User: Let's work through a computed binder design. The target is a phage-like protein from Lysinibacillus, possibly just one domain of it, and the binder is a three-helix minibinder of 85 residues.
Target sequence: MPQYKKDDHIINATEKAYEVLYASRGYVPTTEESEYIELYGLSYEELDALQNEMLKKFLDQEEIEYKSRATKKELIALILGDEGVMDGTNGTENTHSNESK
Starting binder sequence: SQLQRYQMRFRFNFLIMRAYRPRLRGSSKYKRYMKMRRAYLRRRKSMSEEEQLRIVKELVEMQEEILEELREKMRREREEKKKNQ

Here is the predicted structure of the unmutated complex.
Amino acid sequence: MPQYKKDDHIINATEKAYEVLYASRGYVPTTEESEYIELYGLSYEELDALQNEMLKKFLDQEEIEYKSRATKKELIALILGDEGVMDGTNGTENTHSNESK
Amino acid sequence: SQLQRYQMRFRFNFLIMRAYRPRLRGSSKYKRYMKMRRAYLRRRKSMSEEEQLRIVKELVEMQEEILEELREKMRREREEKKKNQ
């Protein structure tokens, strides 16, 4: 059963119960907090040391579009926001994957 | 500190929004918020606490507006489902 947290208070609730009763009261999912990736603030060299998979997971978390065949240099540029240097097509635009779902 | 409290709200609201990402990603307000979020997080180390507080307050206000609209939309959808049952 998913867990939600507000300050020091932790509850277990279904997703529907959370949406109806607890979200307006300031509870947040705690399981997703454990998967939160923080790469803002890392240097180019620190980012370059990470696996492409990690960089892509972070870009997905931040909803930054990237090409499936993007080089590591291109992925890092998207994280750092160097738009004038490595502006990939639709990097900061609203064209995200709109595949049927 | 006041900045710390707002940064905590900013992070918590982001986690809530991430749980509802499919419902939010088509909204122009959400897209603007995400762009501003990225700009802040990329540059916050070079900002004073006063600058950060000003920006984080604005980001939290946007988050809470977006979440309030989402909650109302979901309430309407729930009522539509009851009518179809």
Which part of the target does the starting design use?

Advisor: It uses a patch rich in acidic residues. The target offers Glu33, Tyr36 and Tyr40, then the stretch from Asp60 to Ile64, and finally Leu78 to Gly81. The binder's helices 1 and 2 cover it, largely with arginines. Arg21 and Arg37 form salt bridges with Glu63 and Glu62, Arg38 and Arg42 hydrogen-bond to target backbone, and Phe14 and Leu41 pack on Tyr36 and Tyr40. All of this is computational: a prediction model supplies both the structures and the verdicts, and no assay has tested any of them.

User: The first trial puts leucine in place of Arg18 on helix 1 and isoleucine in place of Leu41 on helix 2. Compare it with the running best, which is the starting design: which binds the target more tightly?

Advisor: The reference does, by prediction. Arg18 only grazes Glu32, Glu33, Glu35 and Gln61, while Leu41 packs on Tyr40. The variant gets no placement that can be trusted, so its new contacts can't be read. Losing a positive charge beside three glutamates may contribute, but the two mutations aren't separated. The starting design stays.

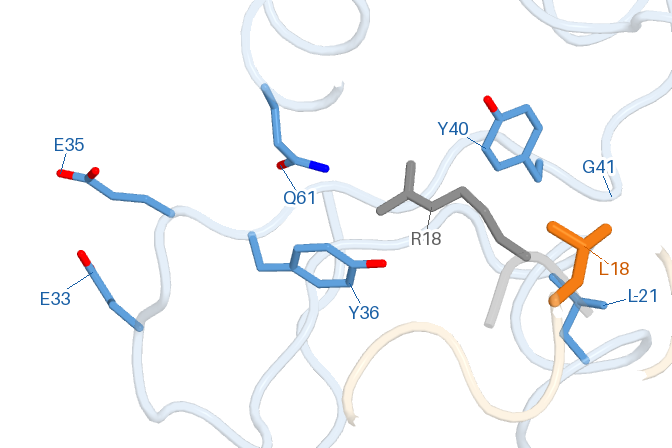
Leucine in place of Arg18 (orange; old side chain gray), with target residues including Glu33, Glu35 and Gln61 in blue. Throughout, dashed lines are the polar contacts of just the one model drawn; some don't hold up in repeat predictions, and the text doesn't count them.

User: Next, alanine replaces Phe12 on helix 1 and arginine replaces Leu41. Would this variant outcompete the running best for the target?

Advisor: No, plausibly it would lose. Phe12 has no steady contact with the target to give up, but Leu41 has its packing on Tyr40. Arginine there is charged where leucine is greasy, which probably suits that contact less well. Again the model can't settle on a pose, and the share of each mutation is unknown. The running best is unchanged.

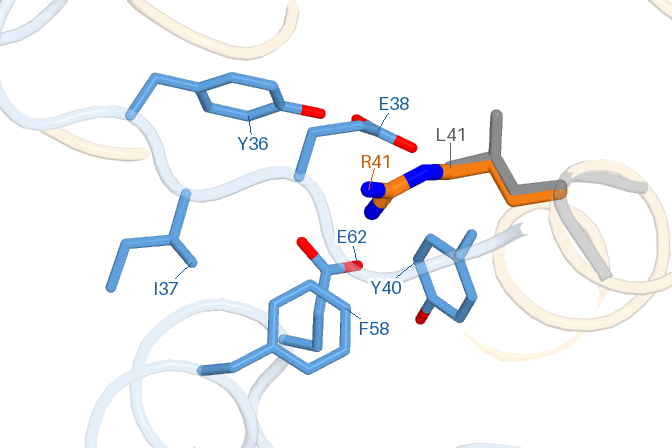
Arginine in place of Leu41, laid onto the earlier design's pose, near Tyr36, Tyr40 and Glu62 of the target.

User: Now methionine in place of Leu15 on helix 1, and alanine in place of Arg78 on helix 3. Does this pair improve, impair or maintain binding?

Advisor: It likely maintains it. Leu15 packs on the target's Glu33; Met15 packs on Tyr36 instead, as the whole pose shifts. Arg78 has only a faint contact with Lys16, and Ala78 has none that lasts. Both side chains at position 15 are nonpolar and flexible, which may be why the swap is tolerated. With no predicted gain, the starting design remains the reference.

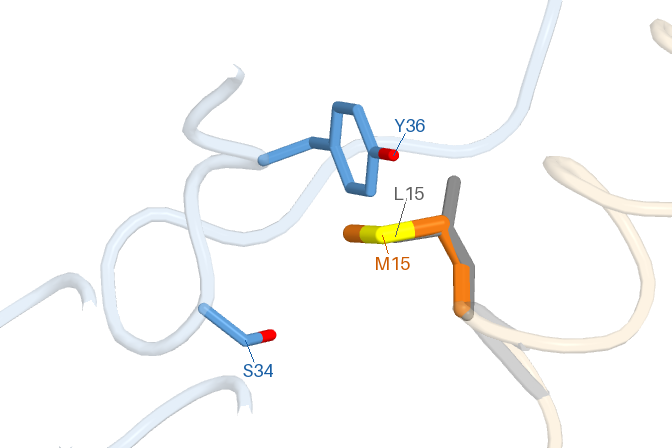
Methionine in place of Leu15, with the old binder laid onto the new pose, beside Ser34 and Tyr36 of the target.

User: This trial returns to helix 1, with asparagine in place of Arg18 and phenylalanine in place of Arg21. Is the variant a weaker or stronger partner for the target?

Advisor: Weaker, it appears, and by a wide margin. Arg21 does a lot in the running best: it hydrogen-bonds to the backbone of Asp60 and Gln61 and forms a salt bridge with Glu63. Arg18 lies near more glutamates. The pair removes two positive charges from an acidic surface, a plausible reason for the predicted collapse, and no reliable pose remains. The mutations are dropped.

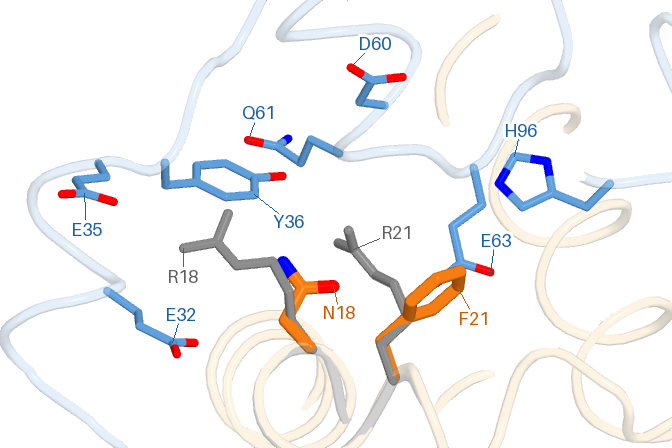
Asparagine in place of Arg18 and phenylalanine in place of Arg21, laid onto the earlier design's pose, near Glu32, Asp60, Gln61 and Glu63 of the target.

User: Asparagine now replaces Tyr20 on helix 1, and leucine replaces Lys45 on helix 2. Would you keep this variant or drop it?

Advisor: Either way; predicted binding doesn't shift. Position 20 has no steady target contact before or after. Lys45 packs on the target's Gly41, and so does Leu45, so that contact probably doesn't depend on charge. Elsewhere, Arg18 gains a hydrogen bond to the backbone of Glu35 while Arg38 loses one to the backbone of Glu63. The reference doesn't change.

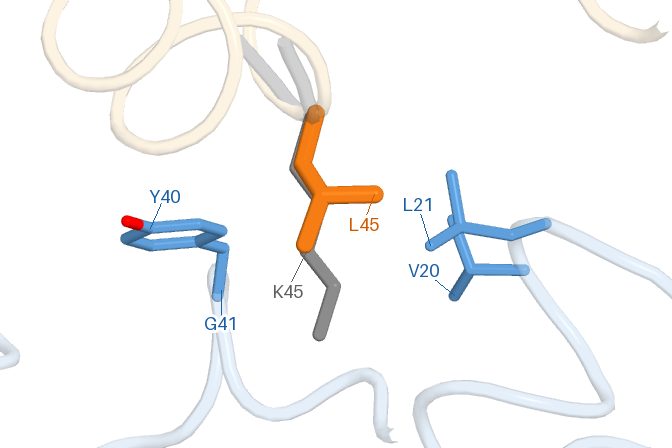
Leucine in place of Lys45, with the old binder laid onto the new pose, near Tyr40 and Gly41 of the target.

User: What about phenylalanine twice, in place of Arg11 on helix 1 and of Tyr30 on helix 2? Which binds more tightly, this or the running best?

Advisor: Neither; the model rates them as equivalent. Phe11 still packs on Tyr36, as Arg11 does. Phe30 still packs on Glu63 but can't make the hydrogen bond that Tyr30 makes there. Arg25 picks up a salt bridge with Glu63, which may compensate, although Arg38 loses its hydrogen bond to that residue's backbone. The starting design is still the one to beat.

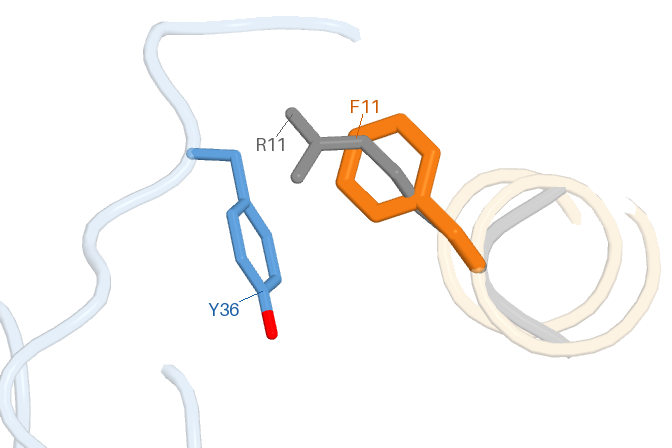
Phenylalanine in place of Arg11, with the old binder laid onto the new pose, against Tyr36 of the target.

User: Then arginine in place of Tyr20 and glutamine in place of Arg38 on helix 2. Would the variant outcompete the running best?

Advisor: No, plausibly it would lose heavily. Arg38 hydrogen-bonds to the backbone of Glu62 and Glu63 and packs on Ile64. Glutamine is shorter and uncharged, so it probably replaces arginine poorly beside those acids. Tyr20 touches nothing steadily, yet an effect from Arg20 can't be excluded, because the predicted pose isn't dependable. The pair isn't carried forward.

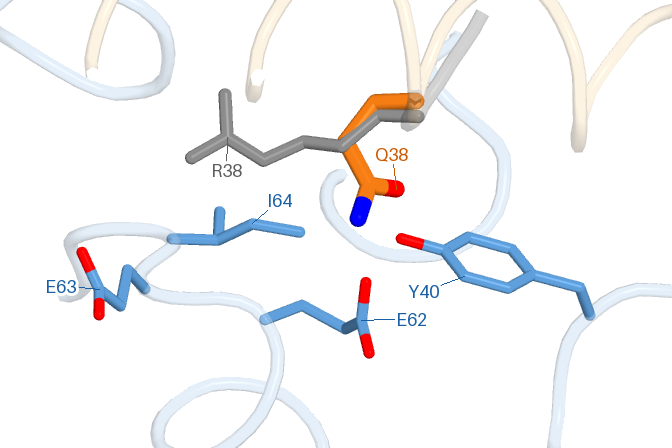
Glutamine in place of Arg38, laid onto the earlier design's pose, near Glu62, Glu63 and Ile64 of the target.

User: Two helix 2 mutations follow: serine in place of Tyr30 and isoleucine in place of Arg37. Do they improve, impair or maintain binding?

Advisor: They likely impair it, severely. Tyr30 packs on Glu63 and hydrogen-bonds to it, while Arg37 hydrogen-bonds to Tyr36 and forms a salt bridge with Glu62. Isoleucine can do neither of Arg37's jobs, a likely part of the loss, though serine also gives up the aromatic ring at position 30. The variant's own contacts are too uncertain to describe, and the reference stands.

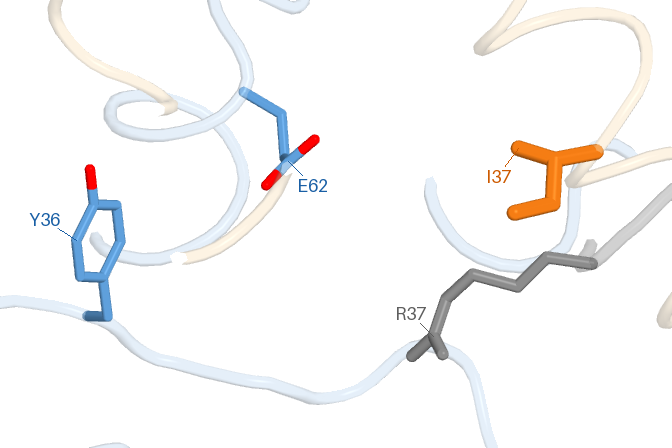
Isoleucine in place of Arg37, near Tyr36 and Glu62 of the target.

User: Suppose the replacements are aromatic: tyrosine in place of Arg18 and tryptophan in place of Arg37. Is that a weaker or stronger partner?

Advisor: Weaker, it appears, and again by a lot. Arg37's salt bridge with Glu62 needs a positive charge, which tryptophan lacks, and tyrosine removes another charge near Glu32, Glu33 and Glu35. That fits the predicted drop, but the model offers no firm pose to confirm it, nor any way to divide the blame. The starting design carries on.

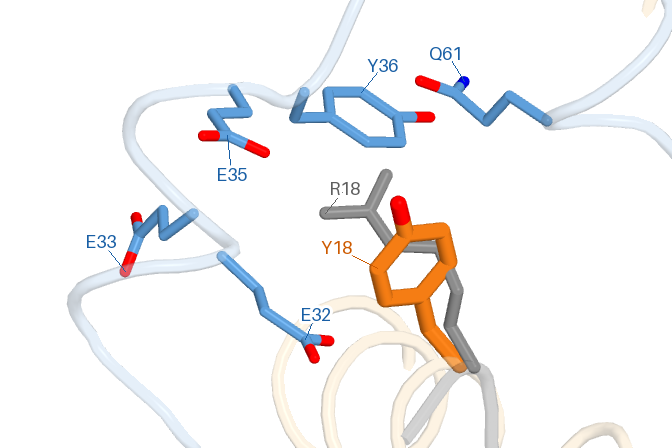
Tyrosine in place of Arg18, laid onto the earlier design's pose, near Glu32, Glu33, Glu35 and Gln61 of the target.

User: Proline now replaces Arg11 and tyrosine replaces Phe14, both on helix 1. Keep or drop?

Advisor: Drop it; predicted binding suffers. Arg11 packs on Tyr36, and Phe14 packs on Tyr36 and Gln61. Proline tends to disrupt helices, so it may disturb more than its own contact. Tyrosine at 14 keeps the ring but adds a polar group, and its effect alone is unknown. With the pose unresolved, the running best stays put.

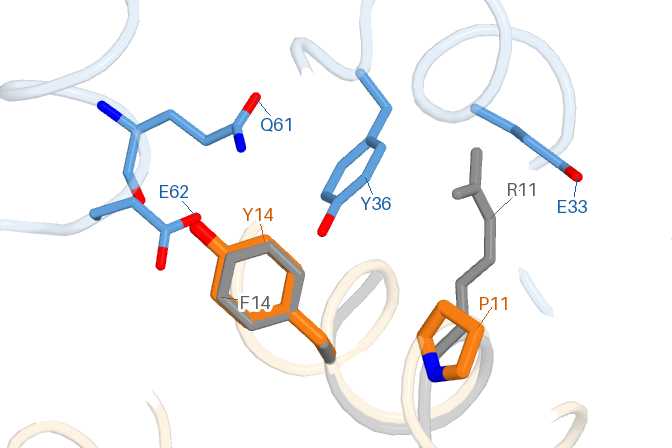
Proline in place of Arg11 and tyrosine in place of Phe14, laid onto the earlier design's pose, near Glu33, Tyr36 and Gln61 of the target.

User: Here is a gentler version at two familiar positions: lysine in place of Arg18 and tyrosine in place of Arg21. Which binds more tightly, this or the running best?

Advisor: Neither, by prediction; they look equivalent. Lys18 lightly touches Gln61 and Glu63. Tyr21 still packs on Glu63 but loses Arg21's salt bridge and its hydrogen bonds to the backbone of Asp60 and Gln61. The positive charge kept at position 18 may help the variant hold level in its shifted pose. It replaces nothing.

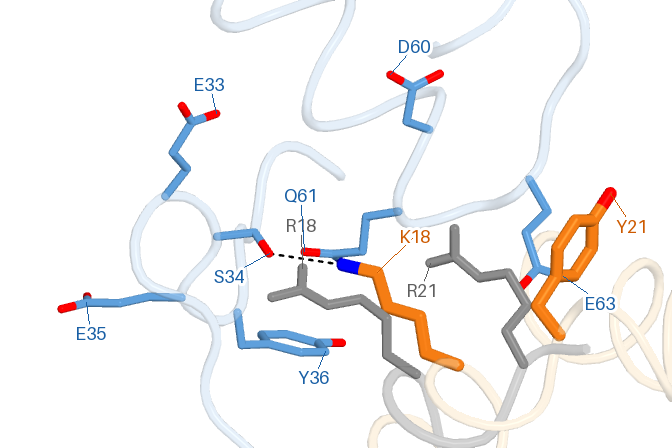
Lysine in place of Arg18 and tyrosine in place of Arg21, near Asp60, Gln61 and Glu63 of the target.

User: Still on helix 1, leucine replaces Phe10 and methionine replaces Arg18. Would this outcompete the running best?

Advisor: No, plausibly it would lose by a large margin. Phe10 has no steady contact with the target, and Arg18 has only light ones with its glutamates and Gln61. Methionine is uncharged, which probably suits that acidic surrounding less well. Such light contacts don't fully explain so large a predicted loss, and the variant's pose is unclear. The starting design remains the reference.

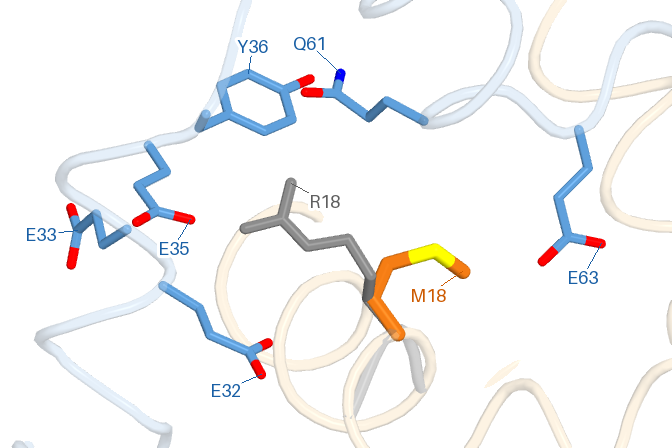
Methionine in place of Arg18, laid onto the earlier design's pose, near Glu32, Glu33, Glu35 and Gln61 of the target.

User: Now histidine in place of Phe12 and phenylalanine in place of Tyr20, two helix 1 positions without steady contacts. Does the pair improve, impair or maintain binding?

Advisor: It likely improves it, and greatly. His12 hydrogen-bonds to the backbone of the target's Gly26 and packs on that residue, while Phe20 packs on Tyr18, Glu19 and Ala23. Leu15 now reaches Val28, Ile16 reaches Gly26, and Arg18 packs on Gln61; Arg38 loses its hydrogen bond to the backbone of Glu63. Histidine can hydrogen-bond where phenylalanine can't, a likely part of the gain. Both mutations carry forward as the new running best.

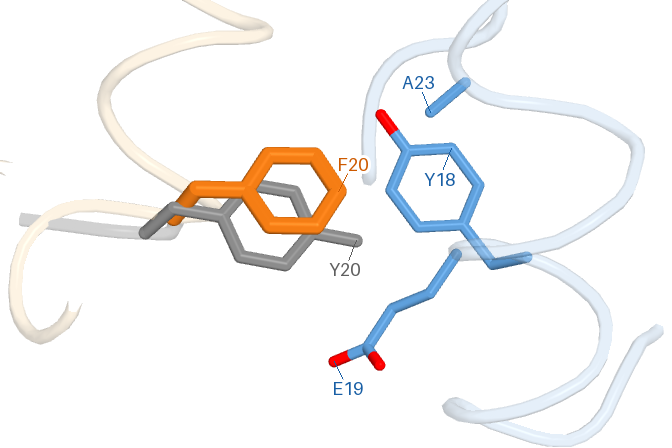
Phenylalanine in place of Tyr20, near Tyr18, Glu19 and Ala23 of the target.

User: On that new running best, isoleucine replaces Leu15 and phenylalanine replaces Arg71 on helix 3. Is this a weaker or stronger partner?

Advisor: Stronger, it appears. Leu15 now packs on Val28, Glu32, Glu33 and Tyr36; Ile15 keeps all but Tyr36. Arg71 packs on Ser24, and Phe71 covers Ala23 as well, a nonpolar match that may favor it. Ala19 loses its packing on Pro29, but Lys81 no longer sits close to the target's like-charged Lys16. The pair is kept, and this variant becomes the running best.

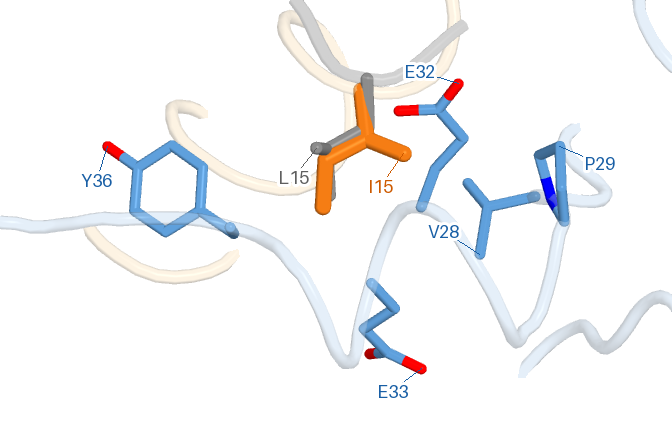
Isoleucine in place of Leu15, near Val28, Glu32, Glu33 and Tyr36 of the target.

User: From there, tyrosine replaces Ile15 and threonine replaces Arg42 on helix 2. Keep or drop?

Advisor: Drop it; predicted binding suffers badly. Arg42 packs on Tyr40 and Gly81 and hydrogen-bonds to the backbone of Leu78 and Ile79. Threonine is much shorter, so it probably can't cover the same ground. Tyr15 is also bulkier than the isoleucine it replaces, and without a credible pose the two effects can't be told apart. The running best keeps Ile15 and Arg42.

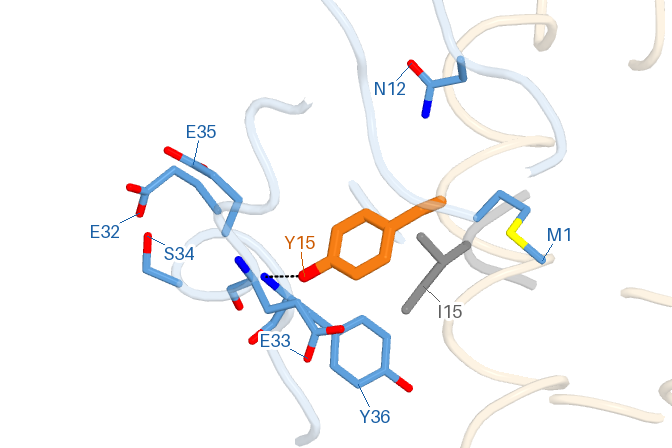
Tyrosine in place of Ile15, near Glu32, Glu33 and Tyr36 of the target.

User: Leucine now goes in twice, in place of His12 and of Arg78 on helix 3. Which binds more tightly, this or the running best?

Advisor: The reference does, by prediction. His12 hydrogen-bonds to the backbone of Gly26 and packs on Val28; Leu12 just brushes Val28 and Glu33. Leucine's side chain can't hydrogen-bond, which may account for part of the loss. At position 78, arginine's packing on Val20 also fades to a light touch. A new salt bridge from Arg23 to Glu19 doesn't rescue the variant, and the running best is unchanged.

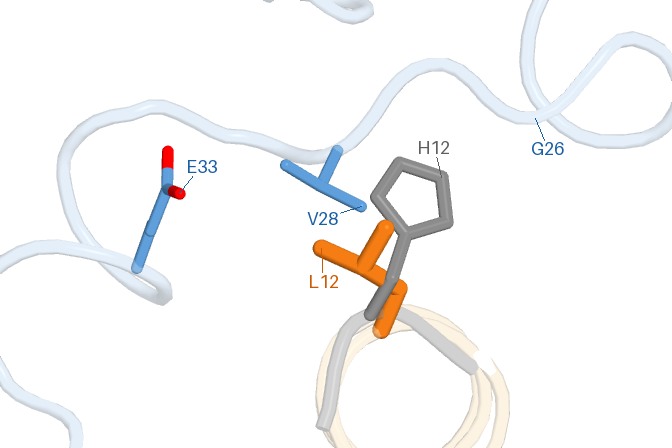
Leucine in place of His12, near Gly26, Val28 and Glu33 of the target.

User: Arginine now replaces Pro22 on helix 1, and glutamate replaces Arg78. Would this variant outcompete the running best?

Advisor: Yes, plausibly it would. Position 22 has no steady target contact before or after. Arg78 packs on Val20, whereas Glu78 lightly touches Lys16, where its opposite charge may be welcome. Elsewhere, Arg18 gains a hydrogen bond to the backbone of Gln61, Ala19 packs on Pro29, and Arg21 trades its contacts with Glu63 for a salt bridge with Glu32. Which mutation matters more is unresolved, but both are kept.

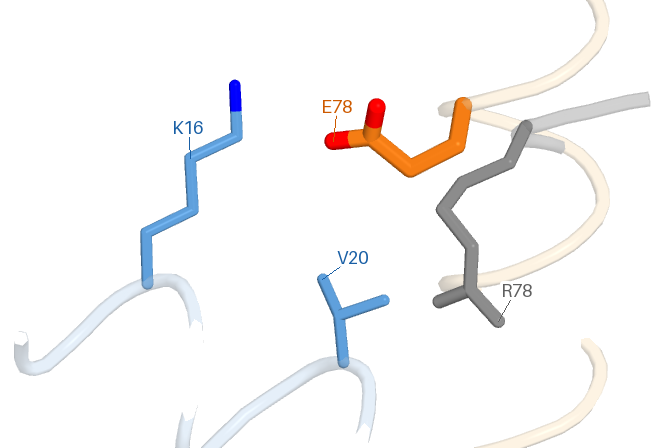
Glutamate in place of Arg78, near Lys16 and Val20 of the target.

User: If the trials end there, which design is the overall best?

Advisor: That last variant is. It carries His12, Ile15, Phe20, Arg22, Phe71 and Glu78, and it is predicted to bind far better than the starting design. Whether it really binds is unknown.
Final binder sequence: SQLQRYQMRFRHNFIIMRAFRRRLRGSSKYKRYMKMRRAYLRRRKSMSEEEQLRIVKELVEMQEEILEELFEKMRREEEEKKKNQ

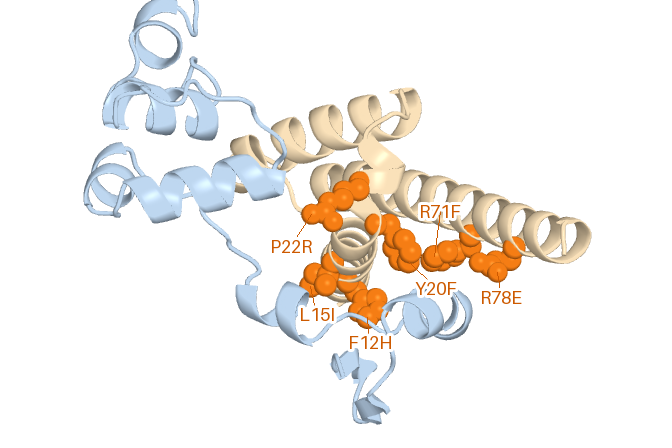
The whole final complex, with the target in pale blue, the binder in pale orange and the side chains that differ from the start as orange spheres.

User: So what does this target want from a binder?

Advisor: The predictions favor positive charge facing the target's acidic residues. On the binder, Arg37 pairs with Glu62 and Tyr36, and both uncharged replacements sit in heavily losing pairs. Position 18 wants arginine or perhaps lysine, since every uncharged side chain there appears in a losing pair. Arg38 and Arg42 reach target backbone and look worth keeping, though each is tested only once, alongside another mutation. Position 21 seems more forgiving: tyrosine holds level when lysine is at 18.

Nonpolar and aromatic side chains fill in around those charges. Leu41 suits Tyr40, with isoleucine and arginine both in losing pairs. Position 15 favors a modest aliphatic side chain and may not accept tyrosine. Phe20 and Phe71 extend the contact to Ala23, and His12 adds a hydrogen bond at Gly26. Near Lys16, a negative charge at position 78 looks better than a positive one.

What to avoid, then, is stripping arginines from the acidic patch, putting proline at position 11, or swapping His12 for a side chain that can't hydrogen-bond. Since every trial changes two residues at once, these are leanings from predictions, and single mutations would be the way to sharpen them.